# Variants of a minibinder against 2-iminobutanoate/2-iminopropanoate deaminase

The target is 2-iminobutanoate/2-iminopropanoate deaminase from Actinomycetes.

Target sequence: MNDIVGHTDRAPRPAGPYSQSRRRGSVVACAGQAGIRADGSVAEGFVLQFRQTLENLRETLAASGADLTDVIQVRVFLTDPAQFAEMNEVYADFFTDPLPVRTTVTVTLPAPLLVEADLLAVVAD

Starting binder sequence: SLEELAKKLGSPKGQAAFIREVYNRLLKAESDEELYEVMREAKAILDRYKDKFPDLAYAVRSVKFAGFIIFRARGVELPDWLKSN

Here is the predicted structure of the unmutated complex.
């Protein structure tokens, strides 16, 4: 069984006892990412934070041998539901047909964070 | 100043402003000692104000989160109080 503990310095180091990503066989799961750069700085505003979130997920996916085209499920956590339209605009730059399934919910995040996301991928043979 | 922002910790907006300033100071810190000083100051302030403003859990958790992110990004050892609730 292909078993990878994904790690990359191109995304923020874990802020607790968890892996950036894990792979078991064809399945890759990524821990939640936010608009934080690897140096700890936070991108300014919703659009840049969500782009950074998705770029971080791309990096942690790659650490486990997957890419965005392998993604089947995305969860997006917003601090303000009014940002749904901007979320979709950024999202469309990263995901194309066939689109992964998606859940979007409103949550509290530590300031200054505006958005978080995680994902699940299945790598084809 | 952090102390001036702390006077507004009674509201969510005031808490967010305090947290943002802590984050900014951590980002601007030029040494490990400055990182520890920012966290020590933030903790001391929050401890002093928790009797005045009983609902500071969000601010405490958010300041600890900021510390986790920046200390980890710089490879700096987390102080024990950042590791506990």
């Amino acid at each position: 069984m292909n078993d990878i503990v994904g790690h990359t310095d191109r995304a923020p180091r874990p802020a607790g006892p968890y892996s950036q990503s894990r792979r078991r066989g064809s399945v890759v799961a990524c821990a939640g990412q936010a608009g934080i750069r690897a140096d700890g700085s936070v991108a300014e505003g919703f659009v840049l934070q969500f782009r950074q979130t998705l770029e971080n997920l791309r990096e942690t996916l790659a650490a486990s041998g997957a890419d965005l085209t392998d993604v089947i499920q995305v969860r997006v956590f917003l601090t303000d539901p009014a940002q749904f339209a901007e979320m979709n605009e950024v999202y469309a730059d990263f995901f194309t047909d066939p689109l992964p399934v998606r859940t979007t919910v409103t949550v509290t995040l530590p300031a200054p964070l505006l958005v978080e996301a995680d994902l699940l991928a299945v790598v084809a043979d | 100043s952090l102390e001036e922002l702390a006077k507004k910790l009674g509201s969510p907006k005031g808490q967010a402003a305090f947290i943002r300033e802590v984050y900014n100071r951590l980002l601007k810190a030029e040494s490990d000692e400055e990182l520890y000083e920012v966290m020590r100051e933030a903790k001391a302030i929050l401890d002093r104000y928790k009797d005045k403003f009983p609902d500071l859990a969000y601010a405490v958790r958010s300041v600890k989160f900021a510390g986790f992110i920046i200390f980890r990004a710089r490879g700096v050892e987390l102080p024990d109080w950042l590791k506990s609730n």

All complexes described here are computed models, and the binding outcomes drawn from them are predictions rather than measurements.

## 1. L27→R

Binder L27, in helix 2, rests against target S41 and is replaced by arginine. Predicted affinity falls sharply relative to the starting binder, which remains the working design. The variant has no reliable placement on the target, so new contacts cannot be assigned. A long, charged side chain may be a poor substitute for leucine's nonpolar surface.

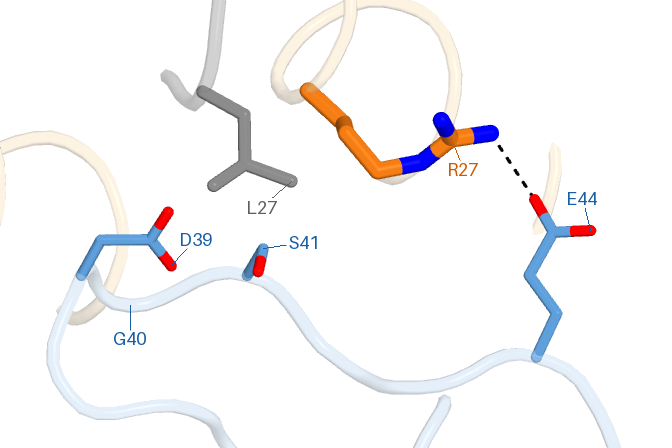
Binder L27→R near target D39, G40, S41 and E44, with the old side chain gray, the new one orange and target residues blue. These views use one predicted model apiece and draw its polar contacts as dashes; some don't hold up in repeat predictions, and the text doesn't count them.

## 2. Y58→L and F65→I

Both replacements lie in binder helix 4. Y58 contacts target T108 and P110 and hydrogen-bonds to the backbone of L109 and A111, while binder F65 meets target I36, P110 and L113. The predicted verdict is a severely impaired binder. No dependable complex emerges. Leucine cannot reproduce tyrosine's hydrogen bonds and both rings are lost, so either replacement could be responsible.

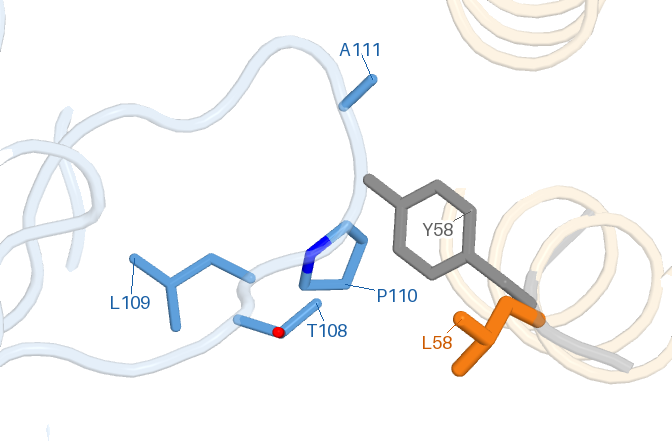
Y58→L overlaid on the working design's pose, with target T108 through A111.

## 3. Y58→D and R72→E

Acidic residues replace binder Y58, which engages the target's T108–A111 stretch, and helix 4 residue R72, which grazes target R13 and P14. This candidate is predicted to be a much weaker binder than the working design. Its position on the target is uncertain. Loss of the tyrosine is a plausible cause, but cannot be separated from the charge reversal at 72.

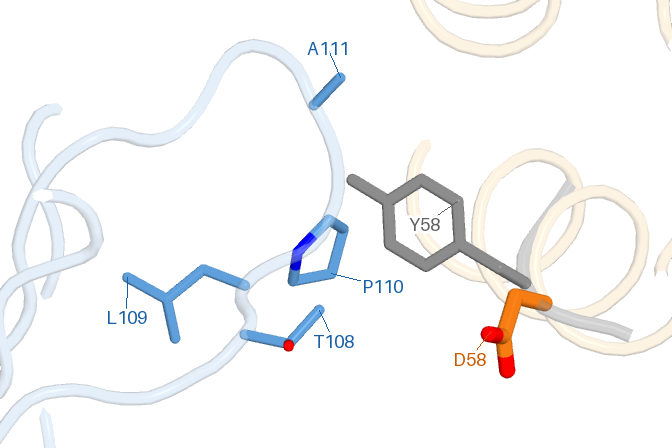
Y58→D overlaid on the working design's pose, with target T108 through A111.

## 4. R20→I and I69→N

Binder R20, in helix 2, brushes target P112, and binder I69, in helix 4, sits against target I36 and G40. With isoleucine and asparagine in their respective places, modelled binding worsens greatly. No clear binding mode remains. A polar amide may suit the nonpolar I36 poorly, although neither replacement is isolated.

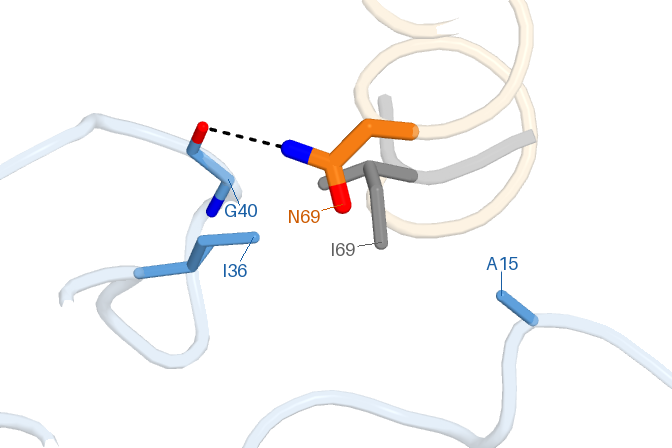
I69→N with target A15, I36 and G40.

## 5. R72→K

Lysine replaces binder R72, which only skims target R13 and P14. The variant's computed grip is about as tight as before, and the replacement is not kept. K72 forms a backbone hydrogen bond with target R13. Exchanging one long, positive side chain for another probably changes little at so light a contact.

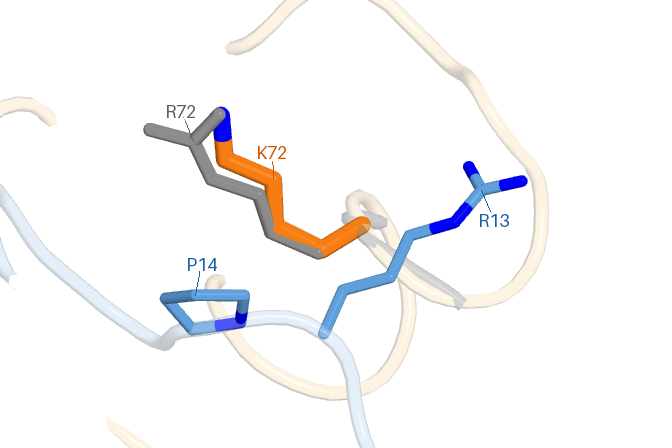
R72→K with target R13 and P14.

## 6. L27→I

Binder L27, lying against target S41, becomes its isomer isoleucine. Predicted affinity drops steeply relative to the working design. The variant cannot be placed with confidence. Since size and hydrophobicity are preserved, shape seems to matter: branching next to the backbone may disturb the contact or the binder's own helix packing.

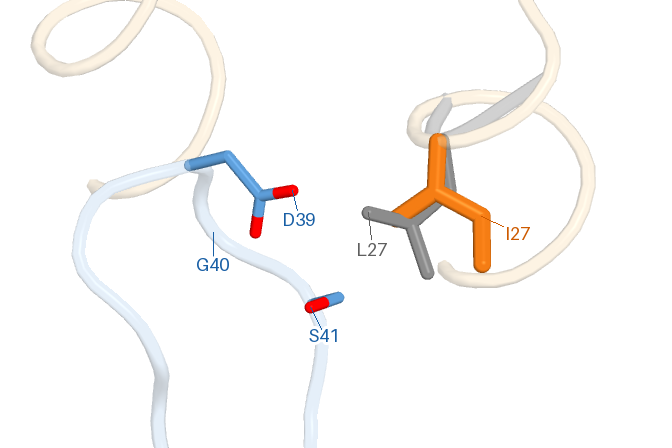
L27→I overlaid on the working design's pose, with target D39, G40 and S41.

## 7. S62→A and F65→Y

In binder helix 4, S62, which touches target P110, loses its hydroxyl, while F65, which meets target I36, P110 and L113, gains one. The computed verdict is a greatly impaired binder. The bound arrangement is unresolved. Burying a hydroxyl among nonpolar residues could be costly, but the loss of serine may also contribute.

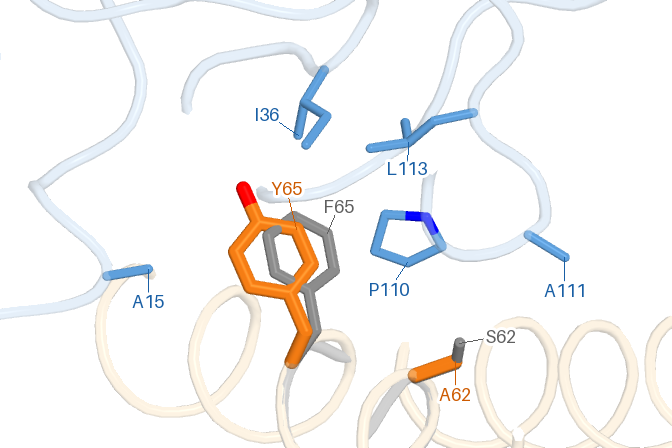
S62→A and F65→Y overlaid on the working design's pose, with target A15, I36, P110, A111 and L113.

## 8. Y58→W and I69→E

Tryptophan replaces binder Y58 along target T108–A111, and glutamate replaces binder I69 beside target I36 and G40. Compared with the working design, this is expected to be by far the weaker binder. It yields no trustworthy contacts. The bulkier ring lacks tyrosine's hydroxyl and the glutamate brings charge to a nonpolar contact; either might account for the loss.

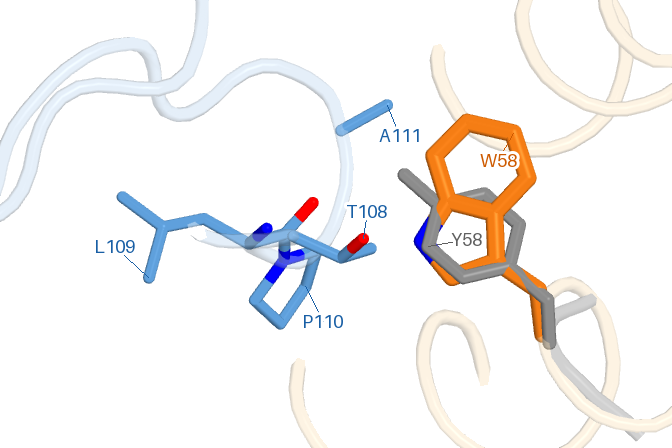
Y58→W overlaid on the working design's pose, with target T108 through A111.

## 9. F68→R

Binder F68, in helix 4, leans on target A15 and is replaced by arginine. Predicted binding improves, and this candidate becomes the working design. R68 hydrogen-bonds to the backbone of target A15, and binder I69 gains contact with the same residue. Loops often leave backbone carbonyls unpaired, which may be why a hydrogen-bond donor serves better here than a phenyl ring.

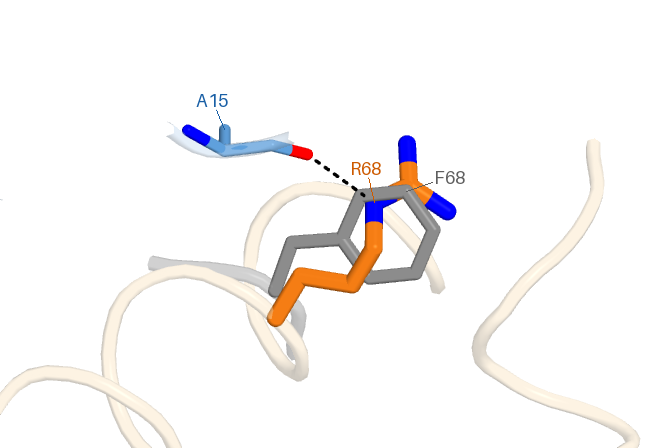
F68→R with target A15.

## 10. R72→K

With R68 in place, binder R72 hydrogen-bonds to the backbone of target P14. When it becomes lysine, the modelled grip is essentially no tighter or looser, and the working design keeps arginine. K72 instead makes a backbone hydrogen bond with target R13, apparently an even trade.

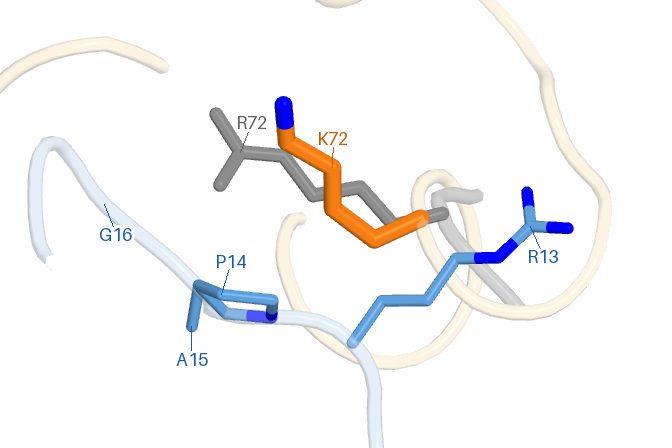
R72→K with target R13 through G16.

## 11. I69→T

Threonine replaces binder I69, which now touches target A15, I36 and G40. Predicted affinity falls relative to the working design. T69 still reaches I36 but not A15 or G40. The smaller, more polar side chain probably fills the space between these target loops less well, consistent with the losses in the candidates carrying asparagine or glutamate here.

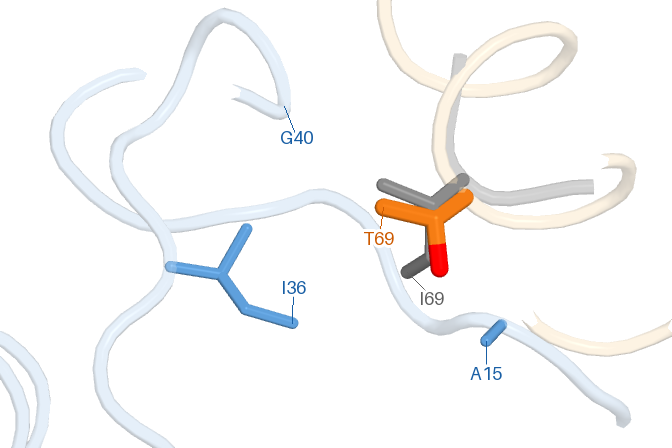
I69→T with target A15, I36 and G40.

## 12. L27→K

Binder L27, still in contact with target S41, becomes lysine. The prediction is a heavily impaired binder. No convincing docked arrangement is found. As with arginine, a flexible, charged side chain seems unable to reproduce leucine's fit.

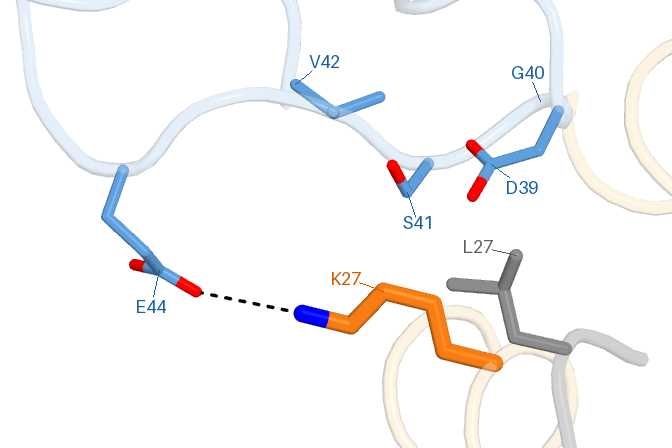
L27→K with target D39 through V42 and E44.

## 13. L27→V and R72→K

Valine replaces binder L27 at target S41, and lysine replaces binder R72, which bonds to the target P14 backbone. Built from the working design, this candidate is predicted to be the weaker binder. V27 retains the S41 contact, and K72 makes a backbone hydrogen bond with target R13. Because R72→K alone is neutral, the shorter valine is the likely cause. The contacts do not explain why it costs less than isoleucine does in the starting binder.

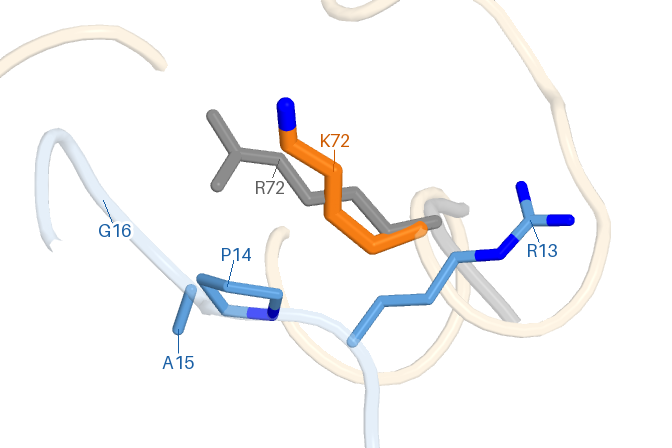
R72→K with target R13 through G16.

## 14. Y58→E

Glutamate alone replaces binder Y58, which lies on target T108 and P110 and bonds to the L109 and A111 backbone. Computed binding worsens drastically. The variant has no well-defined pose. Glutamate offers neither a flat ring to set against proline nor a hydroxyl to donate a hydrogen bond, and every other residue tried here lacks at least one of these features.

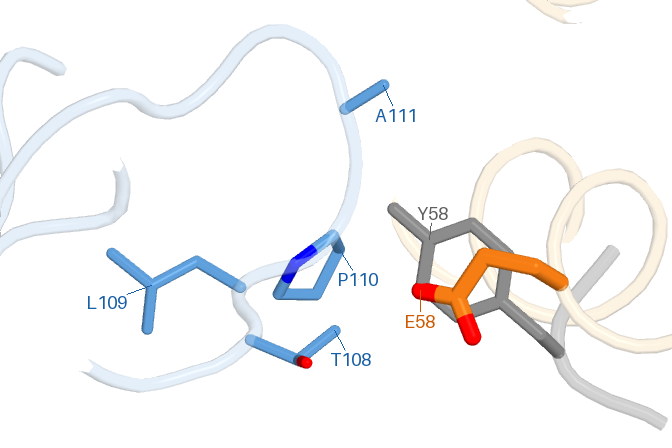
Y58→E with target T108 through A111.

## 15. P12→R and R72→K

Binder P12, in helix 2, has no persistent target contact and becomes arginine, while binder R72, bonded to the target P14 backbone, becomes lysine. The predicted grip is tighter than before, and both replacements enter the working design. Binder R12 makes no lasting contact either, and K72 only grazes target R13 and P14. Comparison with candidate 10 points to P12→R, alone or in concert with the lysine, but the contacts do not explain the gain.

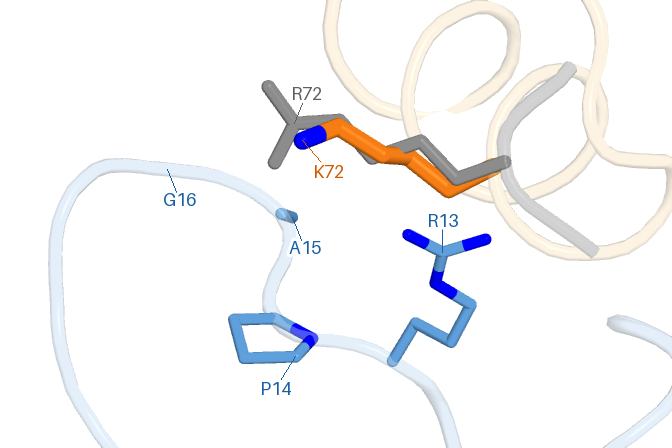
R72→K with target R13 through G16.

## 16. Y23→T and I69→R

Binder Y23, in helix 2, hydrogen-bonds to the target G40 backbone and contacts V42 and P112; binder I69 touches target A15, I36 and G40. With threonine at 23 and arginine at 69, expected affinity falls far below that of the working design. The complex is too uncertain to interpret. Threonine is probably too short to bridge the target loops, and arginine may crowd a nonpolar site, but their effects are not separated.

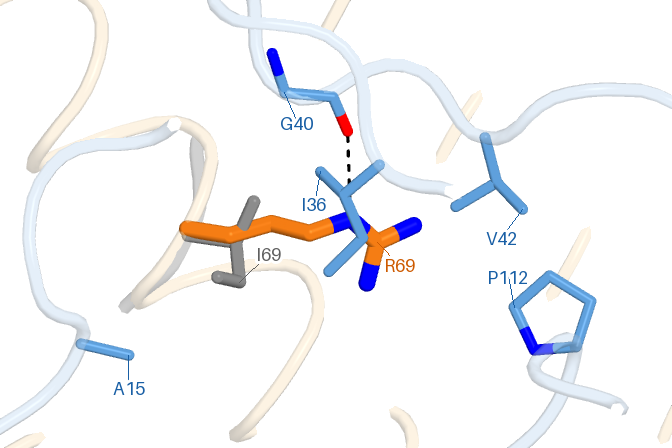
I69→R with target A15, I36, G40, V42 and P112.

## 17. Y58→E

Binder Y58, with the same contacts along target T108–A111, becomes glutamate in the design now carrying R12 and K72. The modelled verdict is a severely impaired binder. Again no reliable placement results, suggesting that those replacements cannot make up for the missing tyrosine.

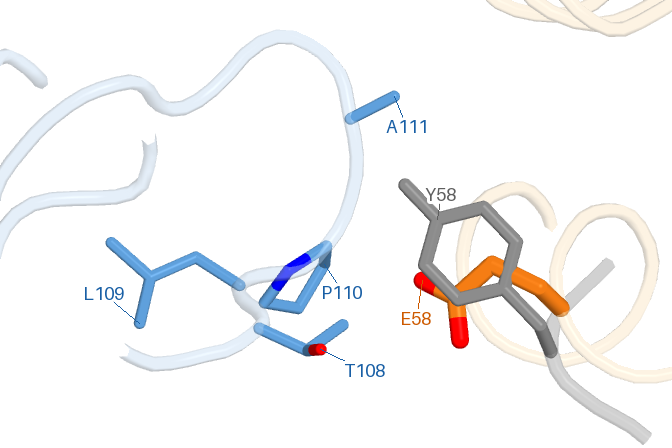
Y58→E with target T108 through A111.

## 18. R20→T

Threonine replaces binder R20, which now rests against target P112. This candidate is predicted to be a much stronger binder than the working design and is carried forward. T20 only brushes target A111 and P112, while binder K72 gains a hydrogen bond to the target P14 backbone. Removing a bulky, charged side chain may let the binder seat better, although the local contacts alone do not account for so large a gain.

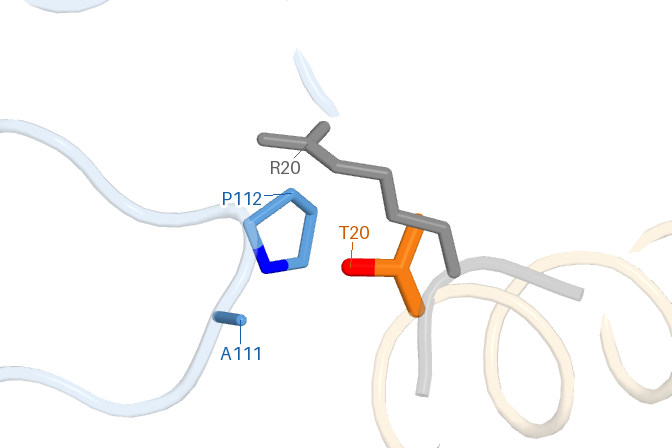
R20→T with target A111 and P112.

## The resulting design and what the predictions favor

Candidate 18 is the best overall. It carries P12→R, R20→T, F68→R and R72→K, has a confidently modelled interface, and is predicted to bind far better than the starting binder.

Final binder sequence: SLEELAKKLGSRKGQAAFITEVYNRLLKAESDEELYEVMREAKAILDRYKDKFPDLAYAVRSVKFAGRIIFKARGVELPDWLKSN

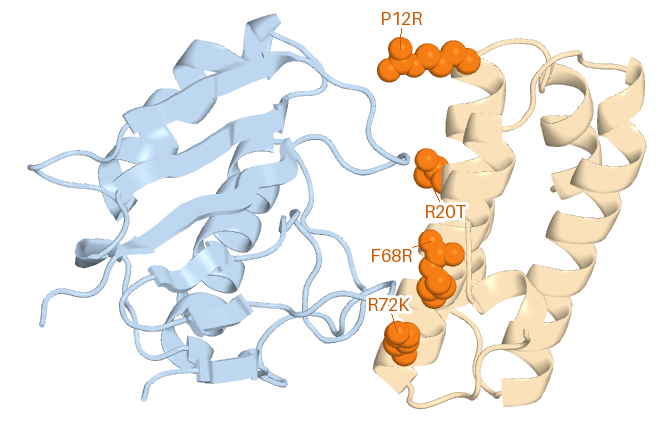
The whole final complex, with the target pale blue, the binder pale orange and side chains that differ from the start as orange spheres.

The target site consists of loops, and the predictions favor a binder that combines close nonpolar fit with hydrogen bonds to their backbone. On binder helix 4, they favor tyrosine at 58 along target T108–A111 and isoleucine at 69 against target A15 and I36. On helix 2, they favor leucine at 27 against target S41. Binder Y23, bridging target G40, V42 and P112, and binder S62 and F65, gathered around target P110, also appear worth keeping, though each is replaced only in combination. Binder I19, I70 and A73 add contacts but are untested.

Toward the target's R13–A15 loop, the predictions favor long hydrogen-bond donors: arginine at binder position 68, and lysine or arginine at 72. They also prefer threonine to arginine at binder position 20 and, alongside K72, arginine to proline at 12, for less evident reasons. They disfavor charged or β-branched residues at binder position 27, polar residues at 69, and every candidate that gives up the tyrosine at 58.